# Designing a minibinder against a Thermoanaerobacterium diguanylate cyclase

Target sequence: MALLICDVDNFKLINDTYGHVTGDTVLAELADILKVNIRRSDTAYRYGGEEFAIIMPNTNFNEAKVAAMRIKNAVEKHYFKTNVTVTVSVGVAVTHYRVSAIDIIIIADKALYIAKKQKNIVVCLEM

Starting binder sequence: MSEEAKKAIRRLKKLSSIFAERGDEEMIELLIMILMTLLSALRKGDPEAELIKEFVDSLSDEEIENADESTEEKIRKFHKKLKEERVK

Structure prediction before any mutation:
Amino acid sequence: MALLICDVDNFKLINDTYGHVTGDTVLAELADILKVNIRRSDTAYRYGGEEFAIIMPNTNFNEAKVAAMRIKNAVEKHYFKTNVTVTVSVGVAVTHYRVSAIDIIIIADKALYIAKKQKNIVVCLEM
Amino acid sequence: MSEEAKKAIRRLKKLSSIFAERGDEEMIELLIMILMTLLSALRKGDPEAELIKEFVDSLSDEEIENADESTEEKIRKFHKKLKEERVK
């Protein structure tokens, strides 16, 4: 199982510069990008304002890294309707078997924290 | 963090541990989503945290310890409600 956490880079700046209507449009387009870049067995979930999670069952470290890189690149290359440049930071936690929900969340959040220092990157941590 | 929030987190952790021992991937995924939503709502002061705390508190200690089909159905129903409200 893999858990990916995606956070929109500089989202406050996007809202401050272009207004919250533009920010909402960015989040809607991002949700669509995630949906078309994941498998049917994967679940994408918006759990916060600019915070998205992807749960990938039966997914190893290399598969999770490839998927996270695909998502990050798809967002970076997308022509947003508002002509705004958007990137995401992605934290990835991978587990081989039978962990509690809190344990995988802690690792994914740590990975995201590292990714947000540089922005527009993927950080993967294996449990 | 409030005492109520700490209690809700402990009860969700216990459920998650039980389902992890059983290999119940569906229940683990639902608990990940609920817990991530709770933690985000607590950080932001979002009233959604109260909805999640109330749901967890509605489960008896026996329901959590047994974690049977009745408990699973309650979790599925709550997650569906939570997801539908966020899409709005």

All structures and binding effects described here come from computation, and none has been measured.

## Along the binder's second helix

Should E25L, M33S, L35I and S40F go into an affinity-maturation round together? No; they seem, in the model, to undermine binding badly. The binder's Ser40 hydrogen-bonds to the target's Glu51, which phenylalanine cannot do, and the neighbouring salt bridge from binder Lys44 also disappears. Ser33 keeps target Tyr45 but loses Thr43 and Ile55, Ile35 loses target Ala101, and Leu25 remains peripheral. No single mutation can be blamed, and the starting design remains the reference, the best design so far.

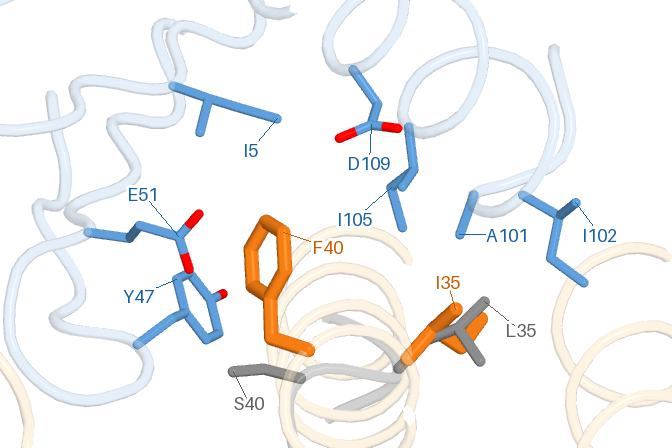
S40F and L35I near target Tyr47, Glu51, Ile102 and Ile105, with old side chains in gray, new ones in orange and target residues in blue. These views use one predicted model apiece and draw its polar contacts as dashes; the text follows the consensus of the predictions, so the two can differ.

Is binding to the target diminished in the M36L variant? No; it is predicted to be enhanced. The binder's Met36 reaches the target's Leu3, Ile5, Tyr47, Ala53 and Ile105, whereas leucine keeps only Tyr47 and Ile105. The contacts alone do not explain the gain. Leucine may suit this hydrophobic patch because it has less flexibility to lose on binding. This variant becomes the reference.

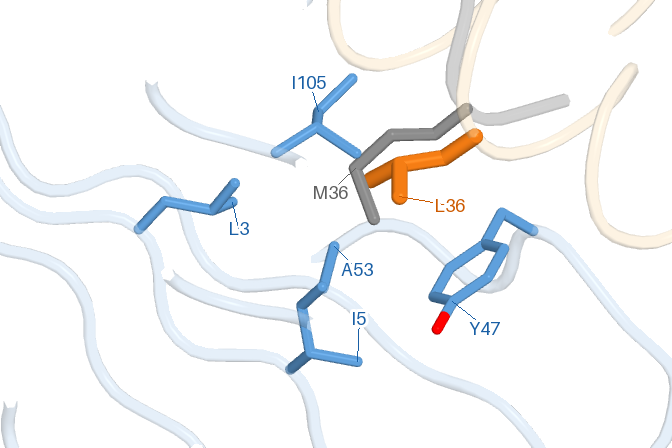
M36L with target Leu3, Ile5, Tyr47, Ala53 and Ile105.

What's the verdict on K44Y? Unfavourable, with weaker predicted binding. The binder's Lys44 forms salt bridges with the target's Glu50 and Glu51, while tyrosine only grazes Glu51. Binder His79 also loses contact with target Tyr45. Removing a positive charge beside an acidic patch is the likely cost, and Lys44 stays.

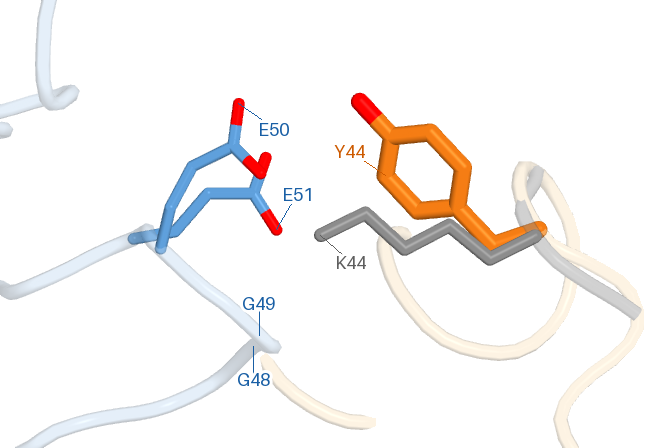
K44Y beside target Gly48, Gly49, Glu50 and Glu51.

## The rim and centre of the interface

Suppose S16V, A20S, E29V and L31Y were introduced into the binder. What would happen to its binding? It is predicted to weaken sharply. On the binder's first helix, Ser16 hydrogen-bonds to the backbone of target Ala101; valine still touches that residue but has no polar group for the bond. Val29 adds target Thr43 to its contact with Ile55, while Ser20 and Tyr31 offer little. Binder Ile32 also loses target Ile104. A new salt bridge from binder Arg43 to target Asp109 does not rescue the set, and the reference stands.

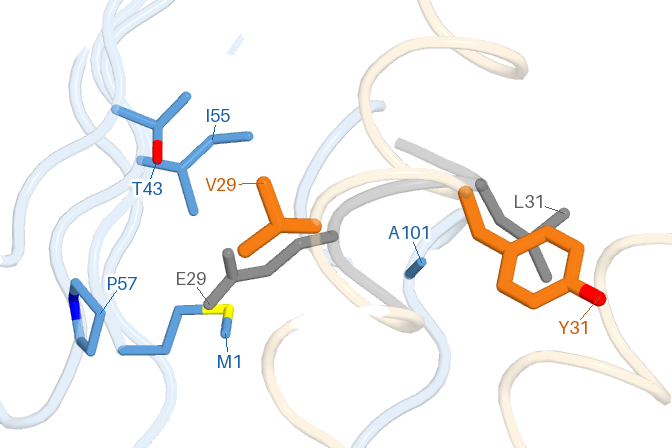
E29V and L31Y with target Met1, Thr43, Ile55, Pro57 and Ala101.

Claim: the variant with G23Y, R43I, R86K and K88R is a better binder than the reference. Agree or disagree? Disagree; its computed binding is far worse. Tyr23 gains a hydrogen bond to target Arg98, but Ile43 cannot keep arginine's salt bridge with target Glu51. On the binder's fifth helix, Arg86 hydrogen-bonds to the backbone of target Arg46 and Tyr47, which Lys86 only brushes. Arg88 finds no lasting partner. The lost polar contacts may together outweigh the gain, and none of these mutations is kept.

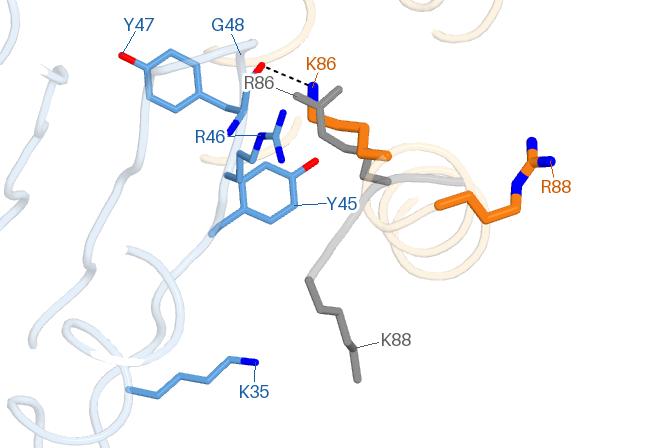
R86K and K88R with target Lys35, Tyr45, Arg46, Tyr47 and Gly48.

Would you expect I32K, M33E, L36Y and R43E to loosen this binder's hold on the target? Yes, the predicted hold is much looser, and the model cannot place the variant reliably. In the reference, binder Ile32, Met33 and Leu36 cover a largely hydrophobic surface that includes target Leu3, Tyr45, Ile55 and Ile105. The mutations would bring charges and a bulky ring onto it, and replace the arginine facing target Glu51 with a like-charged glutamate. Any of these could be harmful, and the reference is unchanged.

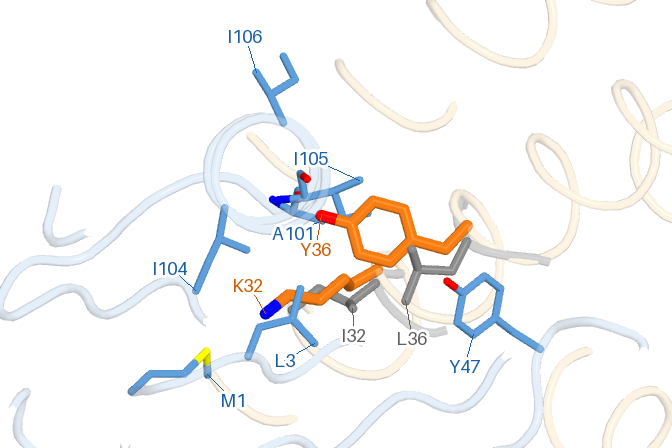
I32K and L36Y, overlaid on the reference's pose, with target Leu3, Tyr47, Ala101, Ile104 and Ile105.

## Around the target's Glu51, Ile102 and Tyr45

Should S40Y go into the affinity-maturation round? It is optional; predicted binding seems unaffected. Tyr40 gives up serine's hydrogen bond to target Glu51, but lies against Tyr47, Gly48 and Glu51 and hydrogen-bonds to the backbone of Gly49. Meanwhile binder Lys44 loses its bridge to target Glu51, and binder His79 loses target Tyr45. Gains and losses appear to cancel, so the reference keeps Ser40.

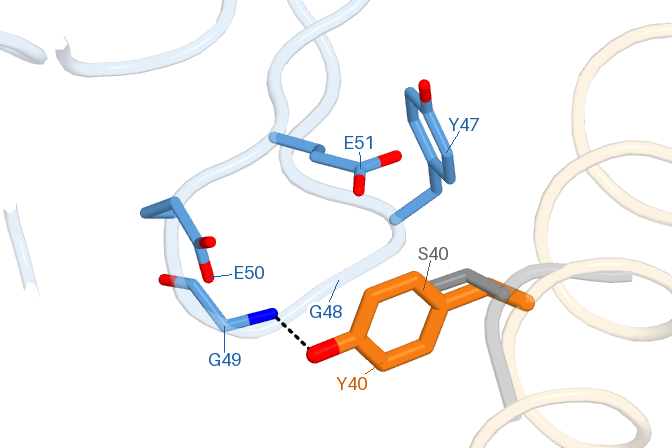
S40Y beside the target segment from Tyr47 to Glu51.

Is binding diminished in the variant with K13R, L35F, R43Y and K44R? Yes, greatly, according to the prediction. Arg13 still meets target Ile102, and Phe35 keeps Ile102 and Ile105 but loses Ala101. The larger change is at the target's acidic patch: neither Tyr43 nor Arg44 forms a salt bridge, and binder Ser40 loses its bond to Glu51. Positive charge at binder position 44 thus does not guarantee a bridge, at least alongside these mutations. The set is dropped.

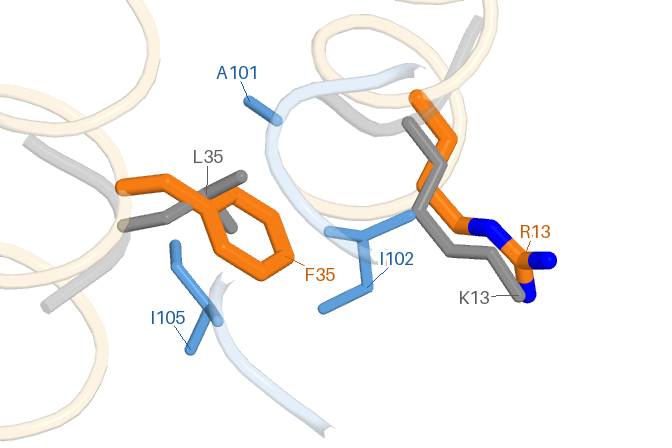
L35F and K13R with target Ala101, Ile102 and Ile105.

What's the verdict on K13W? Neutral; computed binding is about the same. On the binder's first helix, lysine and tryptophan both rest against target Ile102. A nonpolar stretch of side chain may be all this contact needs, with nothing gained from a larger ring. Lys13 stays.

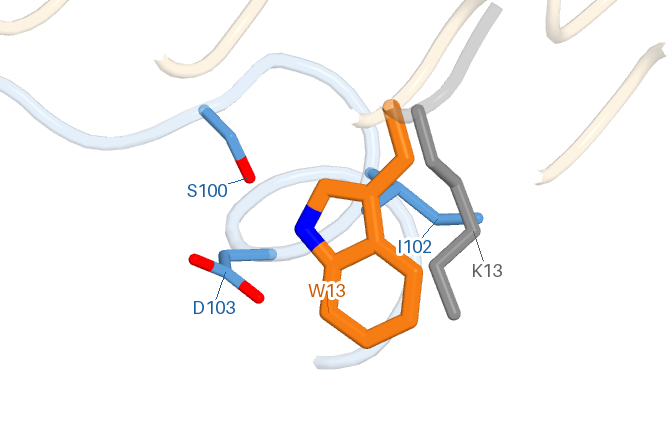
K13W near target Ser100, Ile102 and Asp103.

Suppose H79N were introduced. What would happen to binding? The model expects it to weaken. His79, on the binder's fifth helix, lies against target Tyr45, whereas asparagine makes no lasting target contact. The ring probably supplies useful packing, although S40Y lost the same contact without a net cost, perhaps through compensation. His79 is retained.

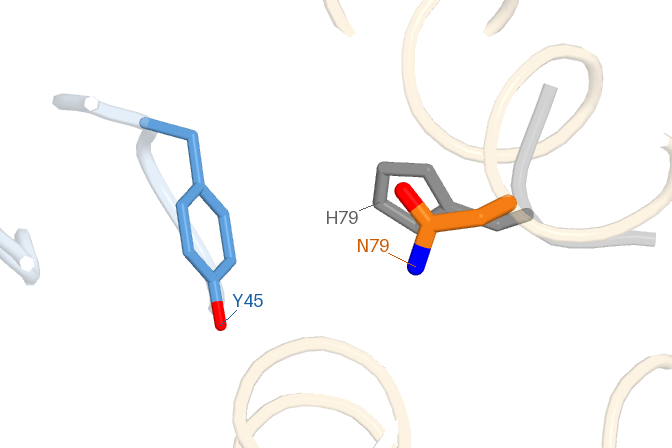
H79N beside target Tyr45.

## The target helix that begins at Ala101

Claim: the S16D variant is a better binder than the reference. Agree or disagree? Agree, it is predicted to bind better. The binder's Ser16 hydrogen-bonds to the backbone of target Ala101, and aspartate extends this to Ile102. These residues begin a helix, where exposed backbone NH groups and a partial positive charge suit a carboxylate, so Asp16 probably caps it. Binder Ile28 and Glu29 also gain contacts with target Ala101 and Met1, respectively. This variant becomes the reference.

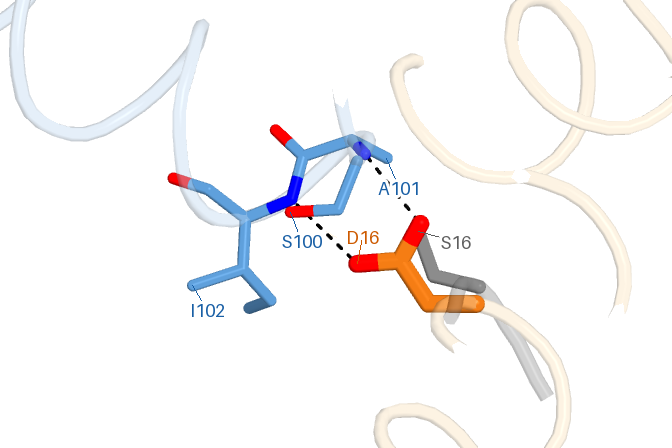
S16D with target Ser100, Ala101 and Ile102.

Would you expect I32L to loosen the binder's hold? Yes, the modelled hold loosens greatly. The binder's Ile32 sits among target Leu3, Ile55, Ala101, Ile104 and Ile105, and leucine keeps all but Ile104. The side chains are equal in size and similarly hydrophobic, so the penalty suggests a site sensitive to where the chain branches. Ile32 stays.

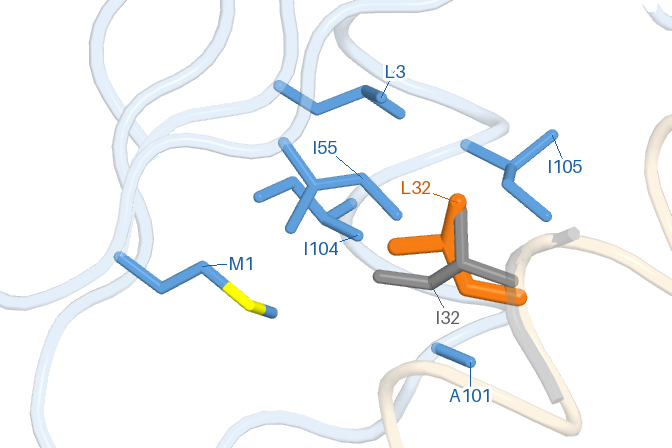
I32L among target Leu3, Ile55, Ala101, Ile104 and Ile105.

## The target's tyrosines and flanking loops

Should M1P, M33F, L35I and R86M go into the affinity-maturation round? Yes; together they seem to boost predicted binding. Phe33 keeps target Tyr45 and trades Ile55 for Tyr47, placing a ring against aromatic partners. Met86 touches target Arg46 and Tyr47, whereas Arg86 in the current reference meets only Arg46. Ile35 keeps leucine's contacts, and binder Pro1 has no lasting ones. Binder His79 takes over from binder Thr37 in hydrogen-bonding to target Tyr45. Better packing around the tyrosines is plausible, but no mutation can be credited alone. All four enter the new reference.

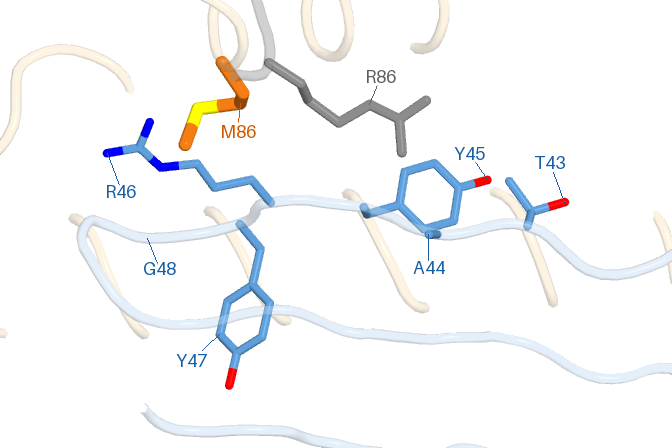
R86M beside the target segment from Thr43 to Gly48.

Is binding diminished in the variant with F33Y, L36V, T37N and K44M? Yes, predicted binding is heavily diminished. Tyr33 leaves the target's tyrosines for Thr43 and Ile55, while Val36 and Asn37 gain target Tyr45 and binder His79 loses it. Uncharged Met44 touches target Gly48 and Gly49 but forfeits the bridges to Glu50 and Glu51, and binder Ser40 loses its hydrogen bond. The loss of charge echoes K44Y, though the rearranged packing may contribute too. The reference stands.

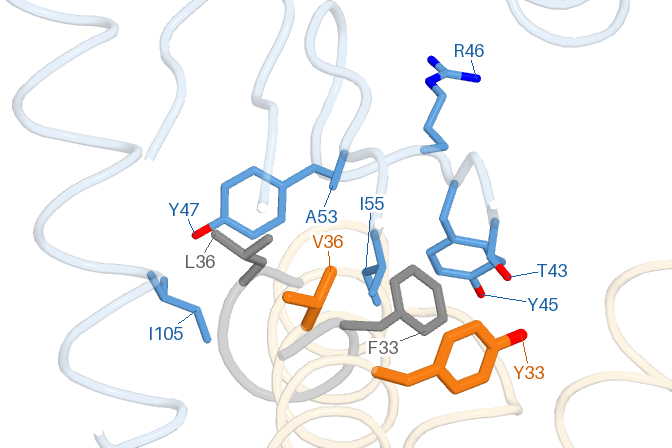
L36V and F33Y with target Thr43, Tyr45, Tyr47, Ile55 and Ile105.

What's the verdict on D16G? Strongly unfavourable, with much weaker computed binding. Glycine only skims target Ser100, and aspartate's hydrogen bonds to the backbone of Ala101 and Ile102 vanish. Binder Ile28 also leaves target Ser100 and Ala101. This supports the capping explanation, although glycine may also destabilize the binder's own helix. Asp16 stays.

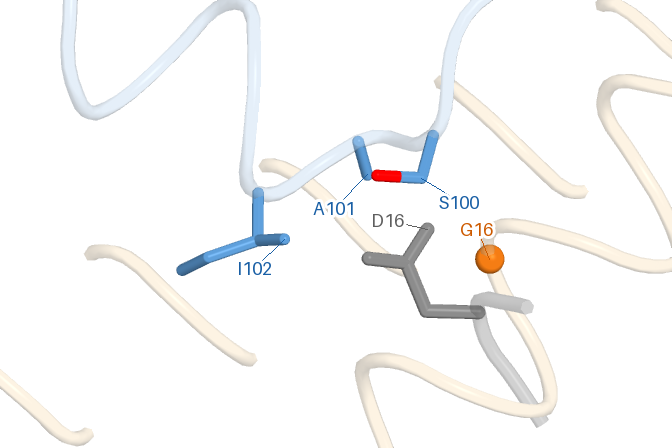
D16G with target Ser100, Ala101 and Ile102.

Suppose S40Y were introduced into the current reference. What would happen? Predicted binding changes little. As before, Tyr40 exchanges the hydrogen bond to target Glu51 for one to the Gly49 backbone and broader packing, while binder Lys44 loses its bridge to Glu51. The trade looks even in both backgrounds, and Ser40 remains.

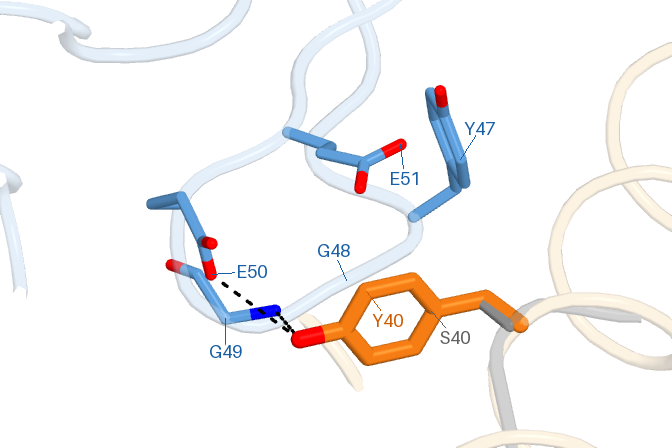
S40Y with target Tyr47, Gly48, Gly49, Glu50 and Glu51.

Claim: the variant with A20W, G23W, I28L and L31W is a better binder than the reference. Agree or disagree? Disagree; it is predicted to bind far worse. Trp20 spreads from target Ser100 to Arg98 and Val99, Trp23 makes a backbone hydrogen bond to target Arg98, and Trp23 and Trp31 reach target Ala101. Leu28 trades target Ser100 for Met1. However, binder Ile32 loses target Ile104, and binder His79 loses its hydrogen bond to target Tyr45. The added bulk may disturb the central fit, and the set is not kept.

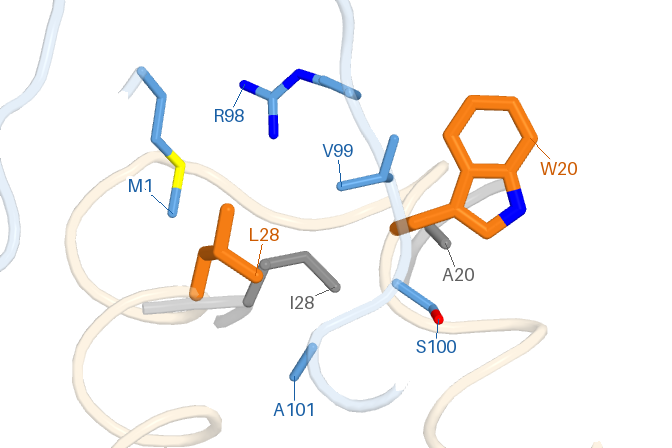
A20W and I28L with target Met1, Arg98, Val99, Ser100 and Ala101.

## What this target wants from a binder

The best design carries M1P, S16D, M33F, L35I, M36L and R86M. It is predicted to bind far better than the starting design, with a confidently modelled interface.

Final binder sequence: PSEEAKKAIRRLKKLDSIFAERGDEEMIELLIFIILTLLSALRKGDPEAELIKEFVDSLSDEEIENADESTEEKIRKFHKKLKEEMVK

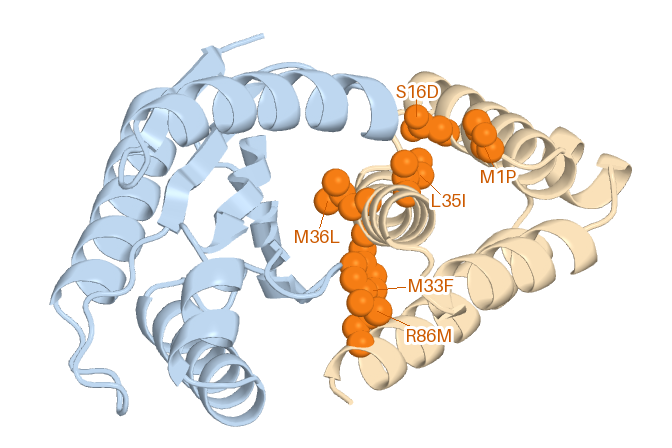
The final complex, with the target in pale blue, the binder in pale orange and side chains that differ from the start as orange spheres.

The predictions favor a closely fitted hydrophobic centre: isoleucine at binder position 32 against the target's Leu3, Ile55 and Ile104, and leucine at 36 against its Tyr47 and Ile105. Around the target's tyrosines they favor binder His79, along with Phe33 and Met86, though those two and Ile35 are supported only as part of a group.

At the edges, they favor aspartate at binder position 16 facing the start of the target's Ala101 helix, and lysine at 44 facing its Glu50 and Glu51. Binder Arg43 also pairs with that Glu51, but is never changed alone. Binder position 40 accepts serine or tyrosine, and 13 accepts lysine or tryptophan.

The predictions argue against stripping the side chain from binder position 16, removing the charge at 44, or even swapping isoleucine for leucine at 32. They also disfavor combinations that put charges in the hydrophobic centre or crowd the rim with large rings.